# Fitting a minibinder to the surface of Enterococcus ribokinase

The binder covers a stretch of Enterococcus ribokinase made up of a helix with exposed leucines and a methionine, the strands beside it, and a lysine-bearing region near the C-terminus. It is a helical minibinder of 84 residues.

Target sequence: MSVVVVGSLNMDIVMLVDQMPIIGETLLGEDVRYFYGGKGANQAVATSKMNVPVKMVGKVGDDTFGDKLLLHMGMTQVAMSEVKREAGTRTGTAAIIKLPEDNAIIVLPGANQKITPEDVSEQVLDEANVLLVQLEIPLATVAETLHQAKEKGVKTILNPAPYHPDVIELIKDVDYITPNEAEFARMMGHEEEDVTDVEADMLAWSKEHTTRLLVTRGGAGVSYVEAGQVKTVAAPKVQVADTTGAGDTFNGIFAAGLDQDVDFETAVKQAVYGASLAVTKMGAQTAMPTKKQLTKFMTE

Starting binder: SFFKDFLIESESPEEFAEKFKEIFLEEVEEMLDSGLDDEEVIEFIESVIKNLENLEKNEDFSEEMLEAIDELIDYLEEEKEEFE

A model of the two together, with the target as the first chain:
């Protein structure tokens, strides 16, 4: 009767600079901003804004960043009783060097690496209708959680982000997998520099695997295979302010649709439109639409 | 139930309230910097008030903690008026 998100909580530290620092030099930055992040937390918040019950399983450190993350999430509609402090461990952190047209990211997983299969109780899964997981926690925990959920008849969604080379070993327990184009190309064995045919790869995927594939394609929308054909739900045209969190918004709204027994094509459309609405505003969680805002956007 | 777990680990009702207000103000500042309008900020504040009101109804807290939660609700109502 609820969505369960098992995943990460991070403090994102964004340093705005004009240029990348050179080894051995000190660079004066322009500003620093702190954002409450982590793909797990972001996707849980996106789901909660659809007025769908959502519970998060995760870990923070026993530090100030952990306290801030817990308070922040407590101001959302996400149920947080299964988010624990891990003693002697720092909260997950993303250090982001933000350039005008690019960025560089250093991730320190911290407490997120301490999430174990035992942190996902049998009772939590017994009460779940949908499980949503990403790849910012230990792969062994993801694998065991997906397996246990699948055995209980829980619908399983894997957002395979960031890419992990062993992701293919998880798919037997995954009902829906939601890579972006780059992640999917790597899943199909392509190198970063290779020219790829996404639709041919998607058709090959559908012949080999029963897991439903949804490839997110940015402004083009989301593609999936049905009846041997690639179908694409086009993203509505919007004025883009910030694409941060678009993928997390898509996954959270898609999970909400599945929990509410919305038909697949409609659930995909809601998620595409929700992600499109989110990119019209700055930020990740703050830009995520409510159900009311999404409904209005889709009927105008 | 989340705030209850956090409150148990806090040193006092006053410490909880101070941290809560700090984080709330940061959230509002970020919403405004991200271009959200007054109606969107009002909806956020109303959702936070609702969470605190539900917490009071569903949890056994000391009189001191209930007073702190009531004061936070009053604080949030005043902050909401700035956007109405």

All structures and outcomes here are predicted by models, and none has been checked by experiment. Each variant is made from the best design so far, called the working design, and compared with it. Residues belong to the binder unless marked as the target's.

## Helix 2 and the loop that follows

Problem: E27, in helix 2, rests against target H72 and hydrogen-bonds to it. What does E27H do?

Solution: Predicted affinity is about the same, and the edit is not kept. Histidine also hydrogen-bonds to target H72, which suggests that the negative charge is dispensable.

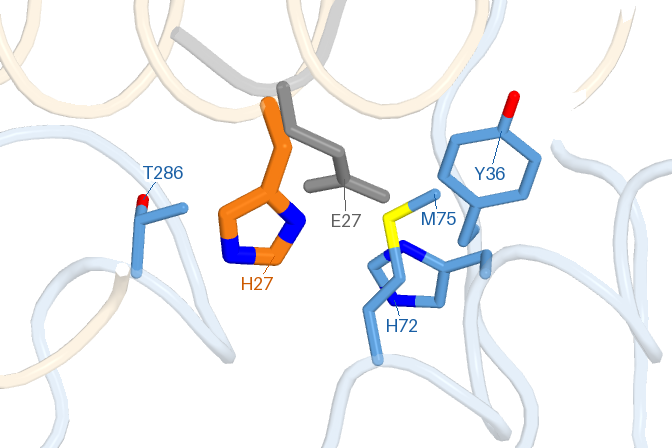
E27H beside target Y36, H72, M75 and T286, with the old side chain gray, the new one orange and target residues blue. These views use one predicted model apiece and draw its polar contacts as dashes; the description keeps to bonds found in a majority of the models.

Problem: I23, in helix 2, lies against target L71 and M75, and loop residue L36 against target K281 and T286. How does I23V/L36Q fare?

Solution: It is superior by the score and becomes the working design. V23 keeps both contacts and adds target Y36, K68 and H72. Q36 hydrogen-bonds to target K281 and the backbone of target T286. Valine may nest more closely, and an amide may suit the loop's polar surroundings, but neither edit can be credited alone.

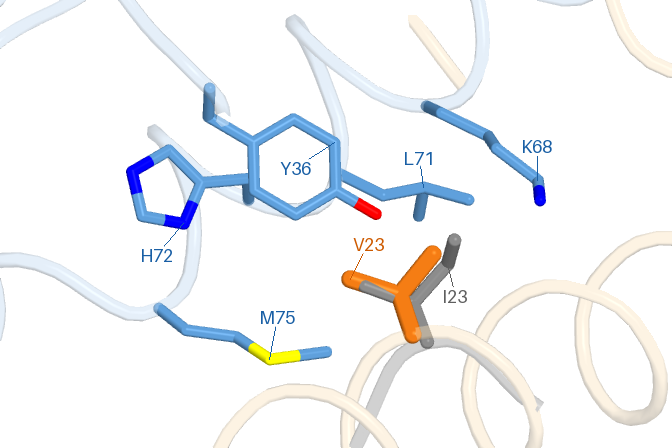
I23V among target Y36, K68, L71, H72 and M75.

Problem: Loop residue G35 only grazes target K281. E40, in helix 3, forms a salt bridge with that lysine and a hydrogen bond with target Q293. What follows from G35N/E40R?

Solution: Predicted affinity is far lower, so the pair is dropped. The binder shifts, N35 finds no lasting partner, and R40 sits near the positive target K49. Salt bridges from E39 and E43 to target K292 also vanish. Charge repulsion is a plausible cause, though losing a flexible glycine may contribute.

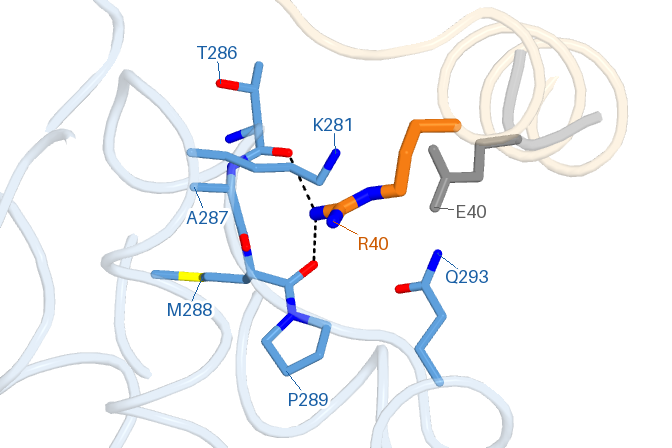
E40R with target K281, T286, M288 and Q293.

## The helices around target L71 and M75

Problem: E9, in helix 1, forms a salt bridge with target R85, while V48, in helix 3, touches target M75. What is the effect of E9D/V48A?

Solution: The variant is inferior by the score and is set aside. D9 preserves the salt bridge, but A48 no longer holds target M75, and E43 loses target K292. Reduced nonpolar packing at 48 is the likelier cause, although the edits are not separated.

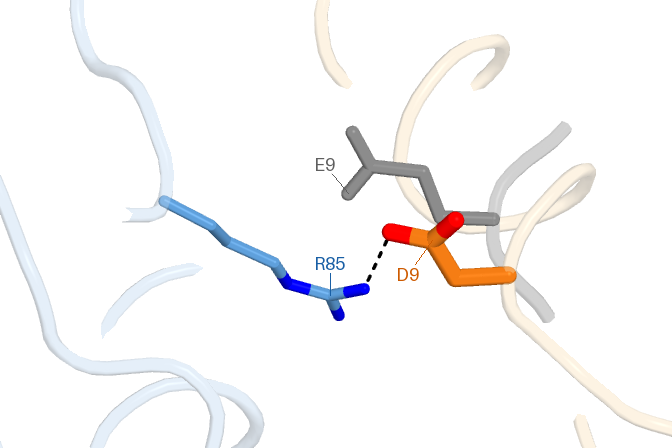
E9D next to target R85.

Problem: E27 still hydrogen-bonds to target H72. What happens with E27V?

Solution: Predicted affinity is higher, and V27 joins the working design. Valine only brushes target Y36 and H72, so the contacts do not explain the gain. Perhaps a small nonpolar group is cheaper to shield from water here than glutamate or histidine.

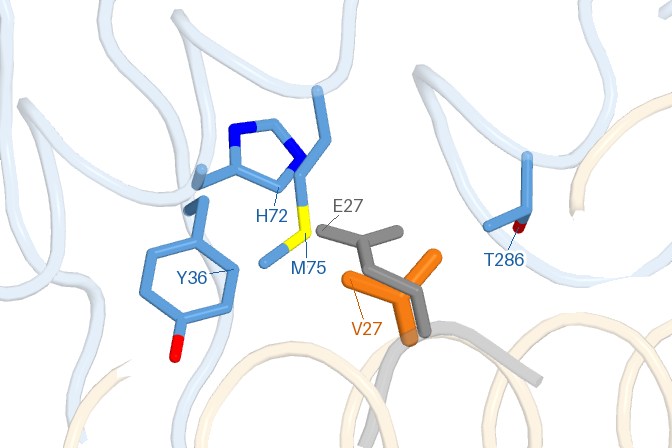
E27V near target Y36, H72, M75 and T286.

Problem: E9 pairs with target R85. How does reversing its charge with E9K turn out?

Solution: The score is essentially level, and E9 stays. K9 lies near the like charge of target R85 but forms salt bridges with target D62 and D67. This mixed patch apparently offers partners for either charge.

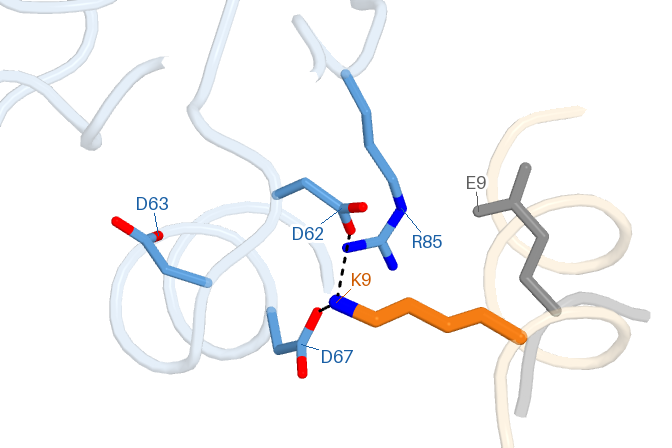
E9K among target D62, D63, D67 and R85.

Problem: F6, in helix 1, leans on target D67 and L71, and F24, in helix 2, on target M75. What does F6I/F24M do?

Solution: This pair is far inferior by the score and is discarded. The binder adopts a different pose, in which neither new residue makes a persistent contact. One or both rings probably help seat it on the target helix.

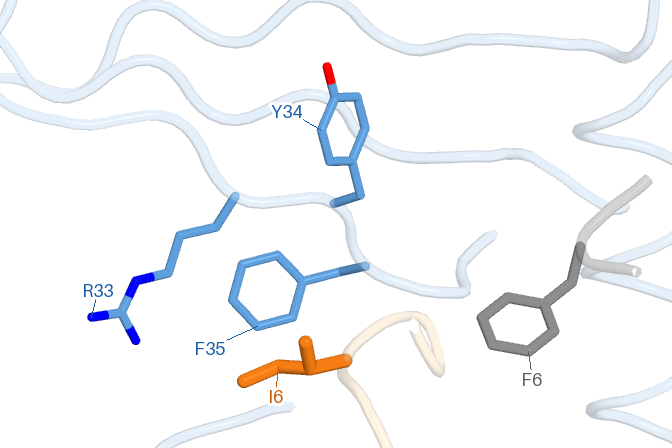
F6I with target R33, Y34 and F35, the earlier binder overlaid on the variant's pose.

## Helix 3 and the end of helix 2

Problem: M31, in helix 2, touches target T286, and E40 engages target K281 and Q293. How does M31S/E40T compare?

Solution: Predicted affinity is lower, and the working design is unchanged. S31 scarcely reaches target T286. T40 keeps the hydrogen bond to target Q293 but has no salt bridge, and Q36 loses its bond to target K281. Either shorter side chain could be leaving useful surface uncovered.

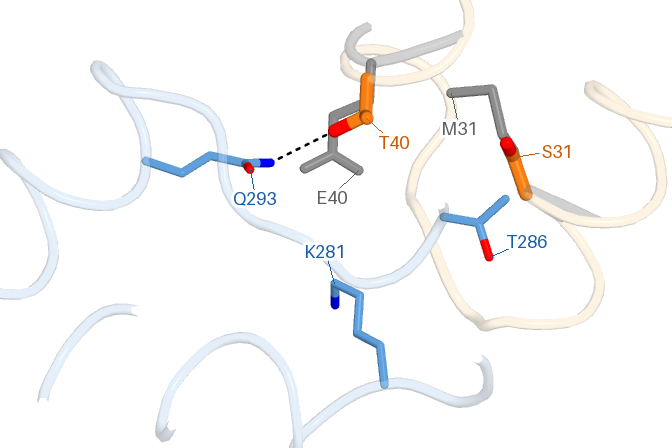
M31S/E40T with target K281, T286 and Q293.

Problem: Starting again from E40 and its bonds to target K281 and Q293, what comes of E40Y?

Solution: Tyrosine is superior by the score and is carried forward. It hydrogen-bonds to target K49 and the backbone of target T286 and M288, while packing against target T290 and Q293. Q36 switches its hydrogen bond from target K281 to Q293. A broad ring with a polar tip seems to more than repay the lost salt bridge.

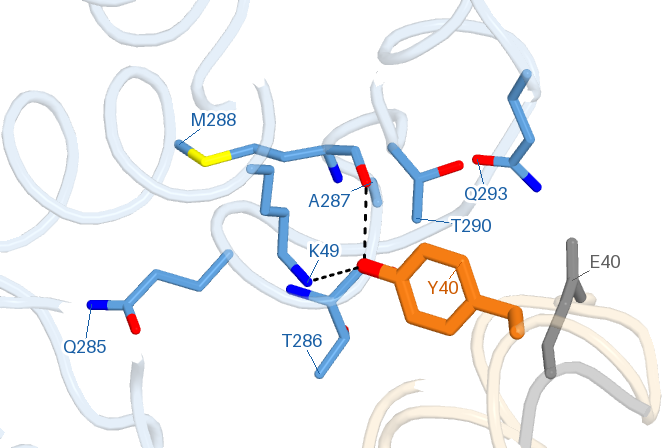
E40Y amid target K49, T286, M288, T290 and Q293.

Problem: Y40 now both packs and hydrogen-bonds in the site between target K49 and Q293. What does Y40N do?

Solution: Predicted affinity is lower, so Y40 remains. N40 bonds only to target Q293, and Q36 loses that partner. Polarity alone appears insufficient without tyrosine's reach and surface.

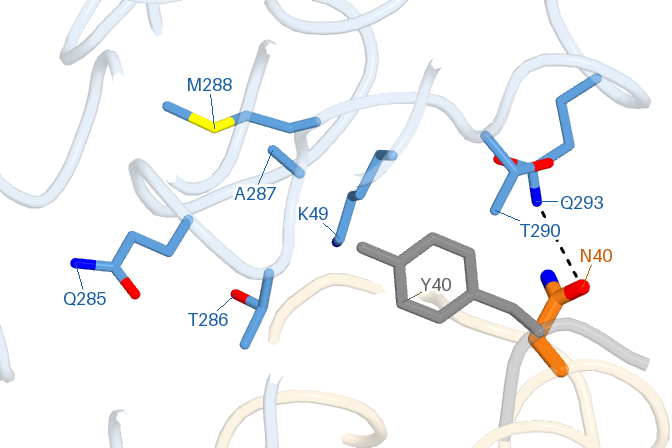
Y40N amid target K49, T286, M288, T290 and Q293.

Problem: S47, in helix 3, sits against target Q77. What is the result of S47A?

Solution: The variant is far inferior by the score and is not adopted. The binder shifts, bringing A47 against target M75, while F3, F6 and F20 lose contacts with target G74, L71 and M75, respectively. Serine may help set the alignment, but its one contact does not account for so large an effect.

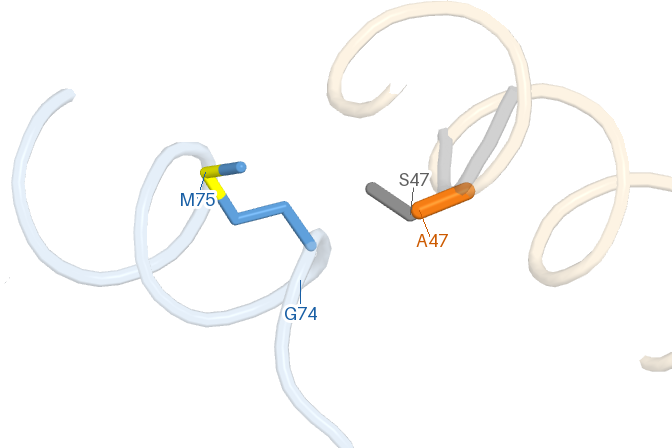
S47A with target G74 and M75, the earlier binder overlaid on the variant's pose.

Problem: S34, in helix 2, touches target M282 and T286 and forms a backbone-to-backbone hydrogen bond with the methionine. How does S34A fare?

Solution: Predicted affinity hardly moves, and S34 stays. A34 retains only the contact with target T286, so the link to target M282 seems to add little.

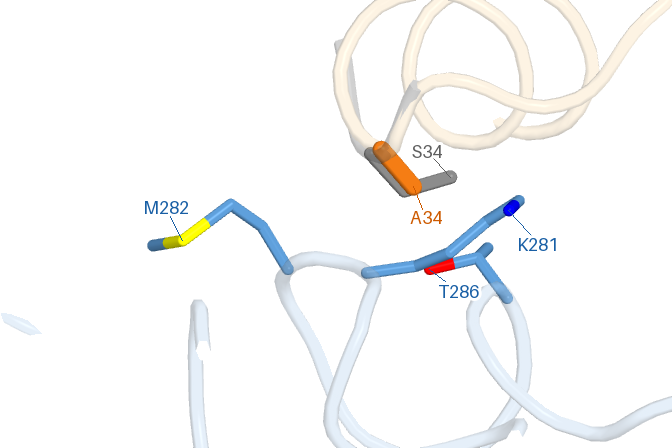
S34A beside target K281, M282 and T286.

## Helix 1 and the loops

Problem: In helix 1, F3 covers target G74, and F6 meets target D67 and L71. What happens with F3H/F6V?

Solution: Predicted affinity is far lower, and both edits are dropped. In a different pose, H3 skims target R33 and F35, and V6 skims target Y34, F35 and Y36. Both variants that replace F6 change the pose, suggesting an anchoring role, but each carries a second edit.

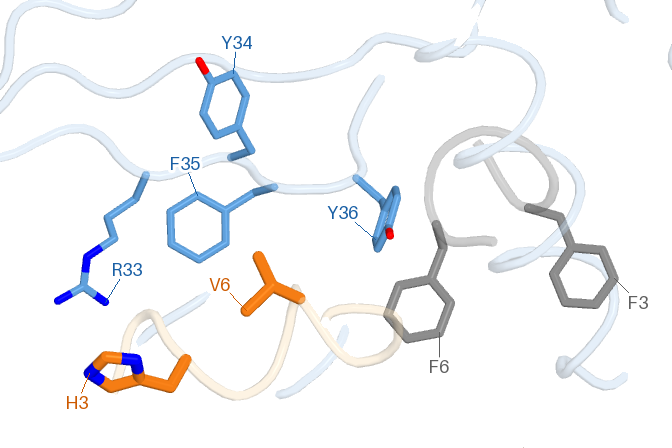
F3H/F6V with target R33, Y34, F35 and Y36, the earlier binder overlaid on the variant's pose.

Problem: F2, also in helix 1, rests on target L70 and M80. What does F2I do?

Solution: The two designs are about equal by the score, and F2 is retained. I2 touches only target M80, which appears to be enough nonpolar contact here.

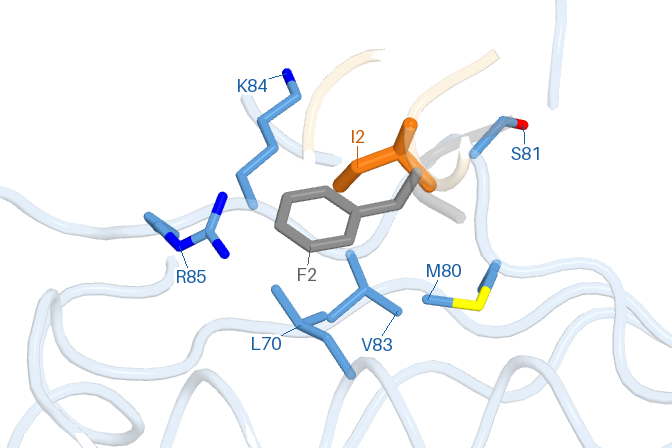
F2I near target L70, M80, V83 and R85.

Problem: Q36 lies against target K281 and hydrogen-bonds to target Q293 and the backbone of target T286. How does Q36E compare?

Solution: It is far inferior by the score, so Q36 stays. E36 gains a salt bridge with target K281 but loses both hydrogen bonds. Y40 also loses its hold on target M288 and T290. Unlike an amide, a carboxylate cannot donate a hydrogen bond to a backbone carbonyl, which may be why the network loosens.

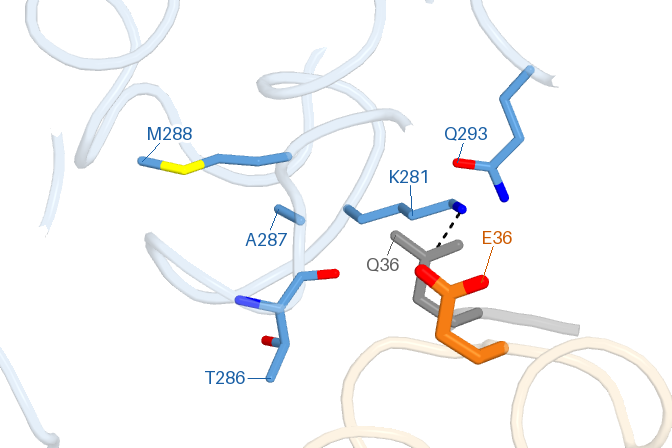
Q36E with target K281, T286, M288 and Q293.

Problem: S1, at the N-terminus, has no stable contact with the target. What is the effect of S1T?

Solution: Predicted affinity is practically unchanged, and the edit is not kept. T1 makes no stable contact either, as expected for a position outside the interface.

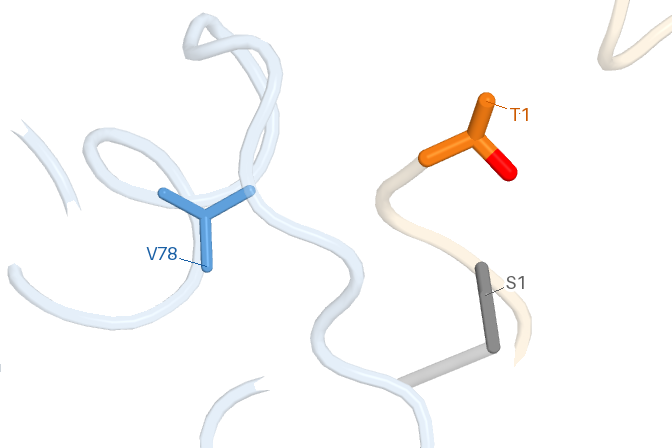
S1T with target V78, the earlier binder overlaid on the variant's pose.

## The interface as a whole

The best design overall carries I23V/E27V/L36Q/E40Y. It is far superior to the starting binder by the score, and its interface is predicted with confidence.

Final binder: SFFKDFLIESESPEEFAEKFKEVFLEVVEEMLDSGQDDEYVIEFIESVIKNLENLEKNEDFSEEMLEAIDELIDYLEEEKEEFE

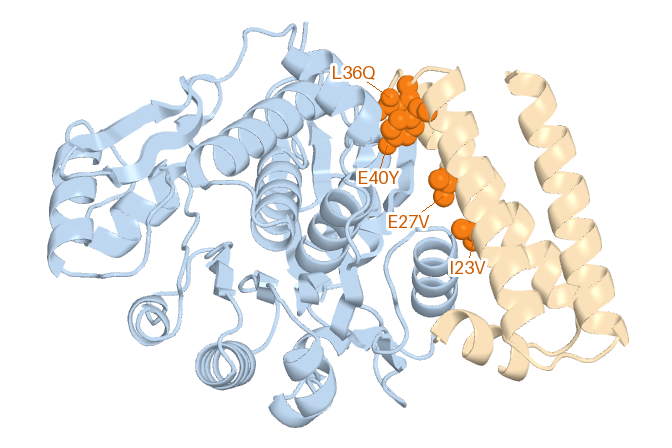
The final complex, with the target pale blue, the binder pale orange and side chains that differ from the start as orange spheres.

The predictions favor nonpolar coverage of the target helix around L71, G74 and M75. Binder residues F3, F6, F20, V23, F24, F44 and V48 supply it, though the evidence for keeping F3, F6, F24 and V48 comes from paired edits, and F20 and F44 are never varied. At 27, valine is preferred to glutamate or histidine. Beside target Q77, serine at 47 is strongly preferred to alanine.

Around target T286, the predictions favor a neutral amide at 36 and tyrosine at 40, whose ring packs while its hydroxyl can reach polar partners. Positions 1, 2, 9 and 34 tolerate the single edits tried. The changes to avoid are stripping rings or bulk from the nonpolar patch, placing a short or positive side chain at 40, and trading the hydrogen bonds of Q36 for a salt bridge.